Biochemist: The target is a PD-(D/E)XK nuclease superfamily protein.

Target sequence: MFNHITHSFPTIVQENTENGRFYVTPNGQKYPSITTILSAESKDGIDAWRKKVGDAHADKISRNAATRGTAVHAIIEKYLNNEDVSRESIMPNAKSLFIRMKPELHKLNNIHCLEQRLYSHELGLAGTVDCIAEHDGVLSVIDFKTSAKIKKVEYIKNYFMQGAAYSKMFYDMTSVKIDKVVILIGVDESNFCQTMIENPWNHIVDLKRCIENYHRGKRNGN

Starting binder: SSRYFFRSSSSSGGGSSDEARDLQRQFLDVMMAYQSSSSGSSEEKEAERFFEELKELMARVVGITDKEYEDLVEYFHDFDPEELEEIRKSL

The two are predicted to dock like this:
Amino acid sequence: MFNHITHSFPTIVQENTENGRFYVTPNGQKYPSITTILSAESKDGIDAWRKKVGDAHADKISRNAATRGTAVHAIIEKYLNNEDVSRESIMPNAKSLFIRMKPELHKLNNIHCLEQRLYSHELGLAGTVDCIAEHDGVLSVIDFKTSAKIKKVEYIKNYFMQGAAYSKMFYDMTSVKIDKVVILIGVDESNFCQTMIENPWNHIVDLKRCIENYHRGKRNGN
Amino acid sequence: SSRYFFRSSSSSGGGSSDEARDLQRQFLDVMMAYQSSSSGSSEEKEAERFFEELKELMARVVGITDKEYEDLVEYFHDFDPEELEEIRKSL
Repeated sequence: MFNHITHSFPTIVQENTENGRFYVTPNGQKYPSITTILSAESKDGIDAWRKKVGDAHADKISRNAATRGTAVHAIIEKYLNNEDVSRESIMPNAKSLFIRMKPELHKLNNIHCLEQRLYSHELGLAGTVDCIAEHDGVLSVIDFKTSAKIKKVEYIKNYFMQGAAYSKMFYDMTSVKIDKVVILIGVDESNFCQTMIENPWNHIVDLKRCIENYHRGKRNGN
Repeated sequence: SSRYFFRSSSSSGGGSSDEARDLQRQFLDVMMAYQSSSSGSSEEKEAERFFEELKELMARVVGITDKEYEDLVEYFHDFDPEELEEIRKSL
């Protein structure tokens, strides 16, 4: 069903800490994840929220990840690995979203990465990419999301910076440039998957600024 | 970071703390209404108008910056109505 392209990626160790997710590269360098960087950038509003509400409430929210989104990601990963998902015991709302996303998943082939850890020494950054594959025949970074309603572009700028990070990591590790990021969103309110496409290199300057801000905040004891 | 008031504990006057918490509850109520509305509906547009009103109120009452508010909206935009209700109840 889906063709896979074999890569010899080195072992990259994930470490979850109180200060976020980090990865250890083969030569022992420890880099923050892209999600750690992006969380730090958006932290000002969230920290204000936490201090007003109380850390216990904010911590509870952070620990209670959406199980629907996790279930949909797990189904998609198995499906793209050519596993039979028809007999899976699946939450009904996750199953319905998978079914809506399935036609868009059929536009994928020649899968290079699936839940693959990547890094960039130049950026000092690491992460786990959902998928790198051809989408409509064009090599793309692909991210899977779920949403109650259609997402507006102004609310997903971090998704595109995340795509830029993975594009840069893949380029640094393989010398293959990816000029297309595809965000596939399973949407409850509609009978279709929302597909959003962007050139990741349009976001590289914003990404580098977020990385610089993260390191500046760290030096200042924040 | 322009989060001066949020770095301090809630040692300010009690009335100010209660007003800020009420604004947080209103923010979550508007976010739930937005996430529950059909895209393109008048209910969605109304919720968007309320976000702009809350932005001004939170800036005046709590000193939140435009960037801090935008970050807050983007953060909660990823939550489903059920998750938002859970957060709301915890306030």

All structures and outcomes here are computed predictions, not measurements.

The first round is F6D+H77F+D78W. In the binder, loop residue F6 has no steady contact, while on helix 3, H77 meets target K151 and Y155, and D78 bonds to target K151 and Y159. Verdict?

Structural biologist: Strongly detrimental, as predicted. No reliable binding pose emerges. Losing D78's salt bridge to target K151 may contribute, but the mutations aren't separated.

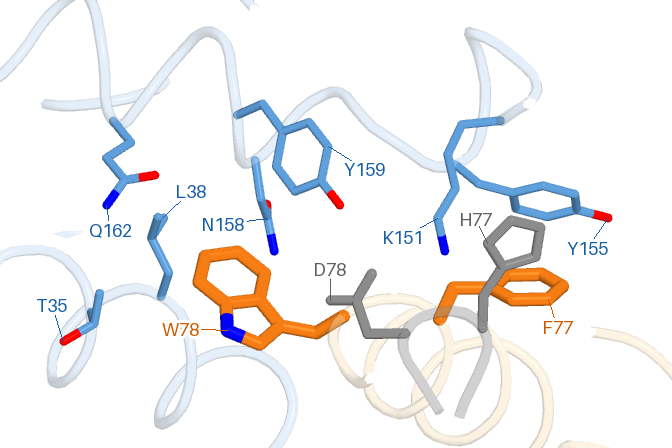
D78W and H77F near target K151, Y155 and Y159, with old side chains gray, new ones orange and target residues blue. Each close-up shows one of several predicted models, with close polar atoms joined by dashes; the text follows the consensus of the predictions, so the two can differ.

Biochemist: In K45E+E74K+F76K, only helix 3's E74 starts with steady contacts, against target Y155 and the N158 backbone. Does this variant enhance binding?

Structural biologist: No, predicted binding falls sharply, and the placement is uncertain. Reversing E74's charge may be unfavorable beside a lysine-rich stretch of the target.

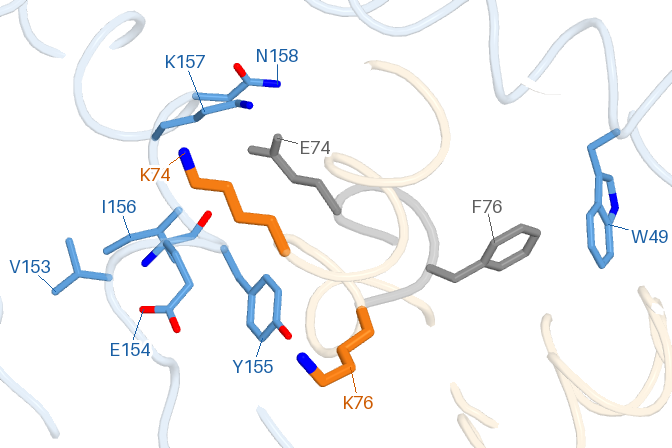
E74K and F76K, overlaid on the earlier pose, with target W49, Y155 and N158.

Biochemist: Binder loop residue S39 hydrogen-bonds to target E189, loop residue F79 touches target I61, and helix 2's K45 has no steady partner. Is binding impaired by S39N+K45D+F79P?

Structural biologist: Yes, severely in the prediction, with no dependable pose. Proline could restrict the loop while removing an aromatic contact.

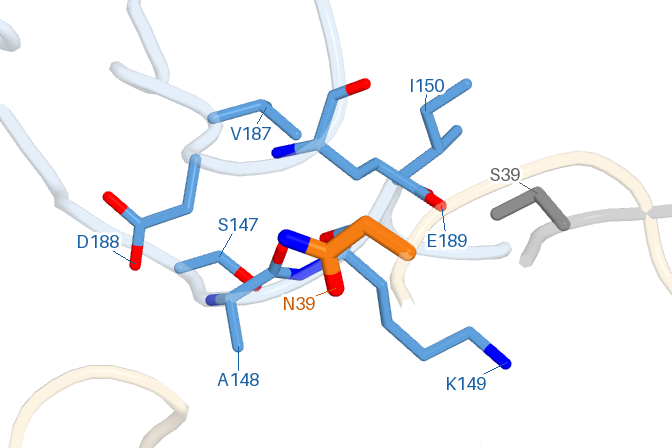
S39N, overlaid on the earlier pose, near target I150 and E189.

Biochemist: On helix 3, K67 forms a salt bridge with target E41, and H77 hydrogen-bonds to target K151. Following K67T+H77P, how does the binder compare with the baseline?

Structural biologist: It is expected to bind far worse. Its contacts are unresolved, but threonine removes the charge and proline may distort the helix.

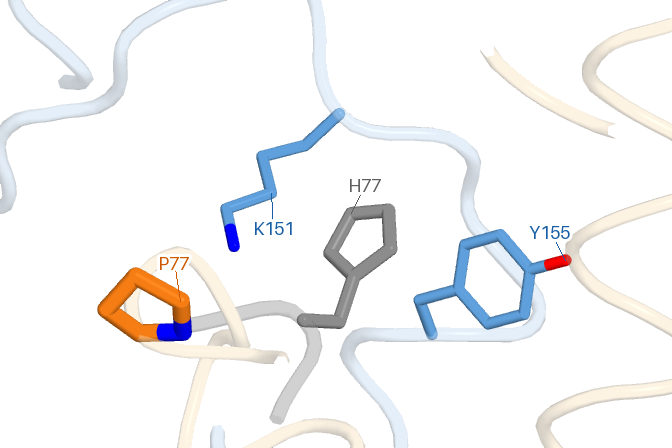
H77P, overlaid on the earlier pose, beside target K151 and Y155.

Biochemist: F6L+Q24R changes the unengaged F6 and helix 1's Q24, which rests on target W49. Upgrade or downgrade?

Structural biologist: Neither; a predicted sideways move. R24 still lies against W49, plausibly through its aliphatic stem, while binder S37 loses its hydrogen bond to target K149. The starting design remains the baseline.

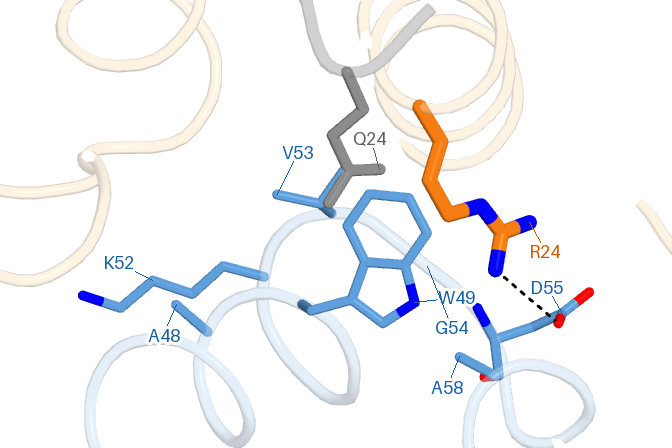
Q24R near target W49, K52 and V53.

Biochemist: Q24F+H77M replaces that same neighbor of target W49, plus the histidine against target K151 and Y155. Would the binder bind better or worse?

Structural biologist: Much better, by prediction, and this becomes the baseline. The pose shifts, with F24 contacting target W49 and I61 as binder F27 and L72 leave W49. M77 keeps the backbone hydrogen bond to K151 and the contact with Y155. Nonpolar side chains probably suit these aromatic surfaces, though neither mutation can be credited alone.

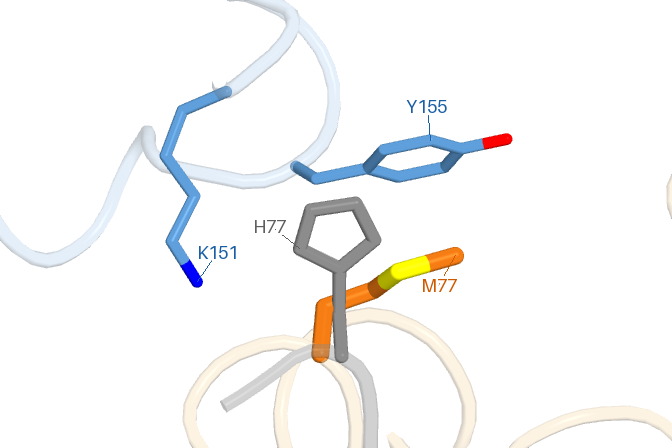
H77M beside target K151 and Y155.

Biochemist: Helix 1's L28 has no steady contact, and binder loop residue I64 touches target G45. Verdict on L28Y+I64F?

Structural biologist: Neutral in the prediction, so neither is kept. Y28 hydrogen-bonds to target W49 and H57, and F64 meets target A48 and W49. Losses may offset this, including binder A20's backbone bond to W49.

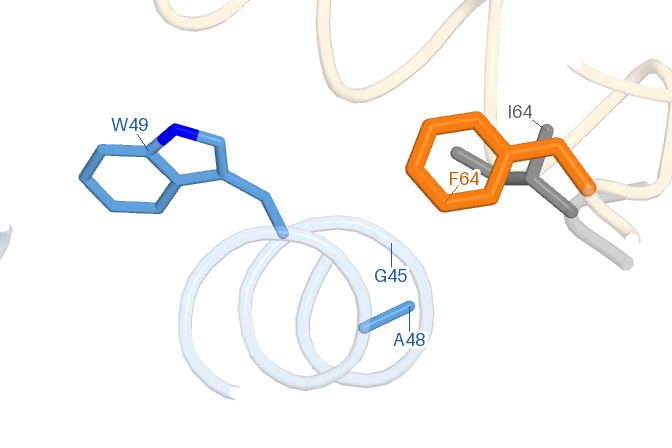
I64F with target G45, A48 and W49.

Biochemist: I64Y+F76Y changes I64, still against target G45, and helix 3's F76, which grazes target I61. Does it enhance binding?

Structural biologist: No, modelled binding drops steeply. Y64 stays on G45 and Y76 brushes target W49, but the pose moves, and binder A20 and V62 lose contacts with W49. The larger side chains may fit poorly.

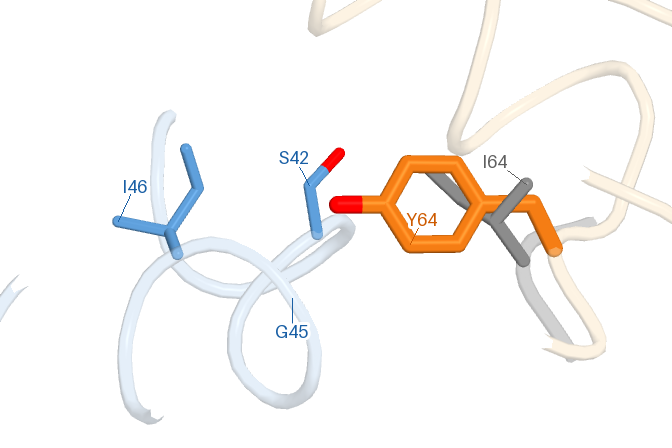
I64Y near target S42, G45 and I46, with the old binder overlaid on the new pose.

Biochemist: Helix 1's Y34 contacts target K149 and Y155. In the binder's loops, G13 is unengaged and L91 skims target W49 and H57. Is binding impaired by G13D+Y34W+L91T?

Structural biologist: Yes, heavily, as computed. No convincing arrangement appears. Tryptophan might be too bulky at 34, but that is conjecture.

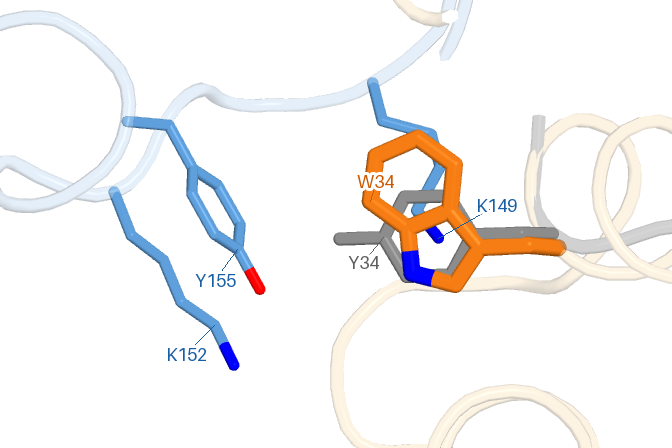
Y34W near target K149, K152 and Y155.

Biochemist: Binder loop residue S38 lightly touches target K149 and E189, while I64 and F76 sit as before. Following S38I+I64K+F76W, how does the binder compare?

Structural biologist: Predicted binding is far below the baseline's. Without a trustworthy pose, contacts can't explain why.

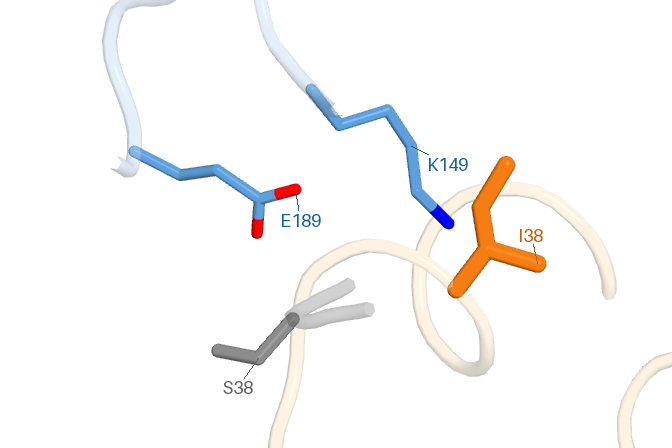
S38I, overlaid on the earlier pose, near target K149 and E189.

Biochemist: On helix 3, D71 sits near the like-charged target E41, and E74 lies along target Y155 to N158. Helix 4's E83 pairs with target R63. Is D71E+E74F+E83V an upgrade or a downgrade?

Structural biologist: A predicted downgrade. E71 approaches both target E41 and D44, F74 loses hydrogen bonds to the target backbone, and V83 gives up the salt bridge. Repulsion and lost polar contacts are plausible causes.

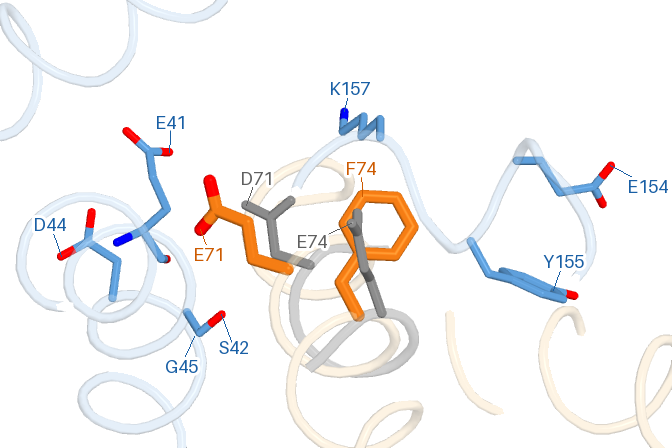
E74F and D71E with target E41, D44, Y155 and K157.

Biochemist: Helix 2's V62 rests on target A48 and W49, while binder L28 and helix 3's E70 lack steady partners. Better or worse after L28Y+V62L+E70D?

Structural biologist: Far better in the prediction, making this the baseline. In a shifted pose, Y28 hydrogen-bonds to target W49 and H57, L62 makes a backbone hydrogen bond to target K52, and D70 stays unengaged. Binder F24 trades target I61 for K52 and V53. Y28 makes the same bonds in the neutral L28Y+I64F variant, so the gain probably depends on the combination.

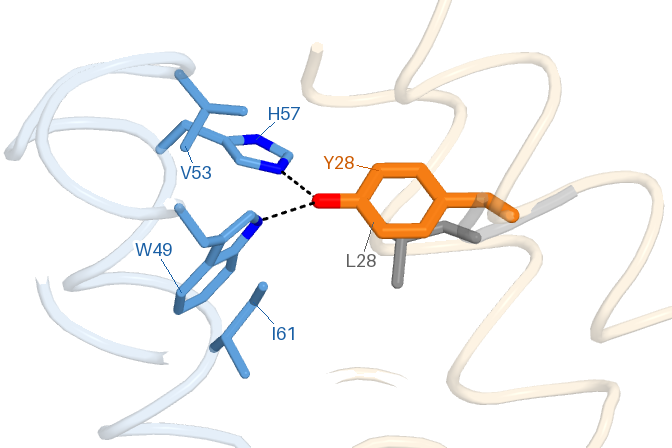
L28Y among target W49, V53, H57 and I61.

Biochemist: Binder Y34 now touches target K149. On helix 3, V73 grazes target Y155, and F76 lies against target W49 and I61. Verdict on Y34F+V73K+F76Y?

Structural biologist: Very detrimental, as modelled, with no settled pose. A hydroxyl at 76 may suit that nonpolar contact poorly, though the other mutations could matter as much.

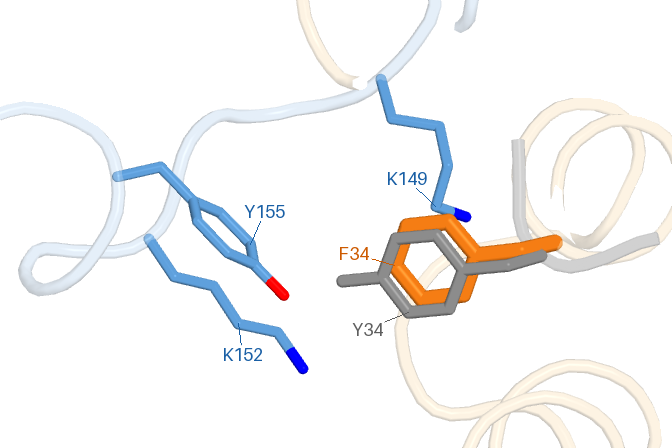
Y34F near target K149, K152 and Y155.

Biochemist: Binder loop residues S37 and S39 hydrogen-bond to target K149 and E189 respectively, and M77 contacts target K151 and Y155. Does S37D+S39Q+M77V enhance binding?

Structural biologist: No, it greatly reduces predicted binding. Both loop positions disengage, V77 keeps Y155 but loses the backbone bond to K151, and binder E44 loses its salt bridge to K149. Small serines may fit best here, and branched valine tends to suit helices poorly.

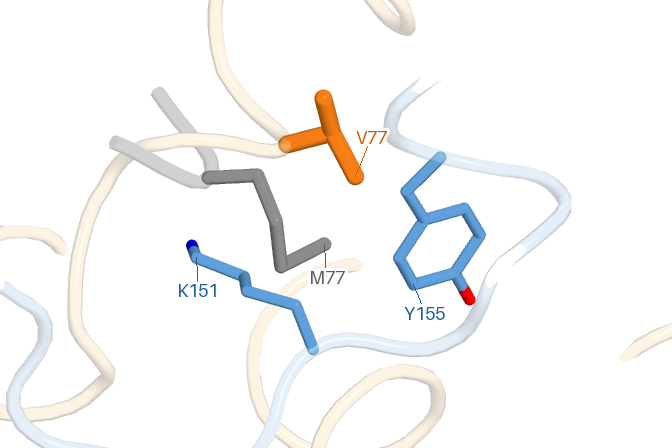
M77V beside target K151 and Y155.

Biochemist: Binder D78 bonds to target K151 and Y159. In the loops, D80 pairs with target R68, and L91 covers target V53 and H57. Is binding impaired by D78E+D80Q+L91R?

Structural biologist: Yes, the computed loss is large. E78 keeps both bonds, but Q80 hydrogen-bonds to R68 without a salt bridge, and R91 hardly reaches H57. Lost charge pairing and nonpolar contact are likely contributors.

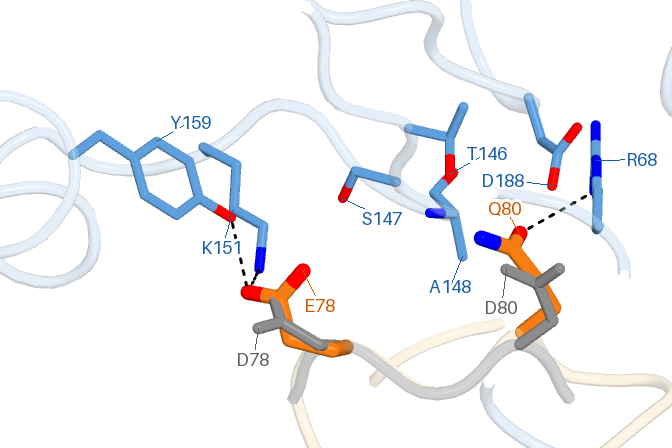
D80Q and D78E with target R68, K151 and Y159.

Biochemist: Binder Y34 meets target K149. On helix 3, D71 contacts target S42 and G45, and Y75 rests on target I46. Following Y34E+D71Q+Y75M, how does the binder compare?

Structural biologist: It is predicted to bind much worse and can't be placed reliably. Removing both aromatic rings may cost important packing.

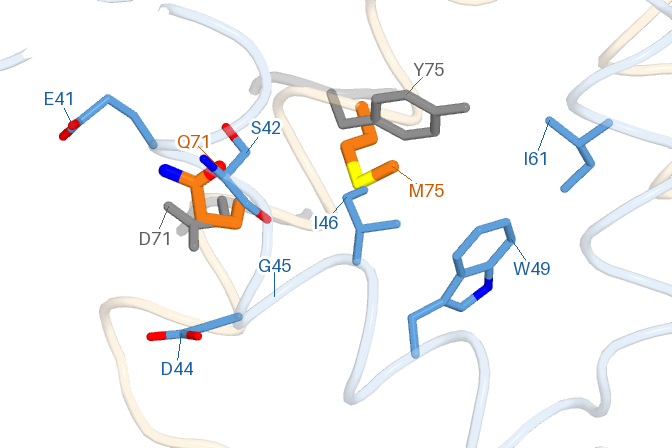
D71Q and Y75M, overlaid on the earlier pose, near target S42, G45 and I46.

Biochemist: Which design comes out best overall?

Structural biologist: The one carrying Q24F+L28Y+V62L+E70D+M77 in place of H77, with a confidently modelled interface and far better predicted binding than the start.

Its sequence: SSRYFFRSSSSSGGGSSDEARDLFRQFYDVMMAYQSSSSGSSEEKEAERFFEELKELMARVLGITDKEYDDLVEYFMDFDPEELEEIRKSL

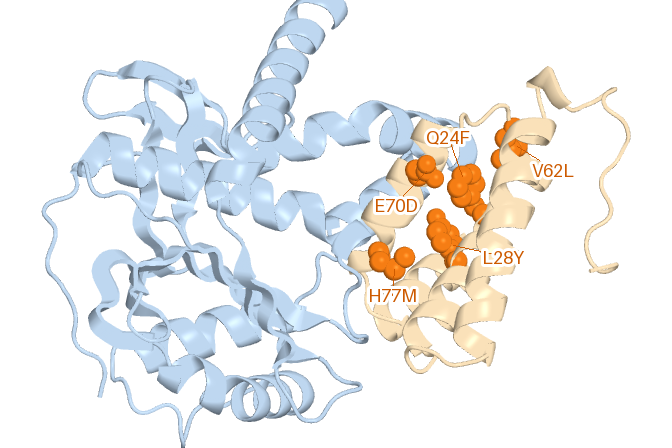
The final complex, with the target pale blue, the binder pale orange and side chains that differ from the start as orange spheres.

Biochemist: What does this target want from a binder?

Structural biologist: The predictions favor aromatic and nonpolar coverage of the target's helical surface around I46, W49, V53, H57 and I61. Binder F24, L72, Y75, F76, F79, I87 and L91 supply it, with hydrogen bonds from Y28 and the backbone contact at L62. They also favor methionine at 77 against target Y155, and tyrosine at 34 against target K149.

Elsewhere they favor acids opposite basic residues: binder E44, E48, D78 and D80 pair with target K149, K152, K151 and R68 respectively, while small serines at 37 and 39 add hydrogen bonds.

They disfavor proline at 77 or 79, replacing F76 or Y34, neutralizing D80, and extending the acid at 71 toward target E41 and D44. Because every round combines mutations, each of these single-position preferences remains an inference.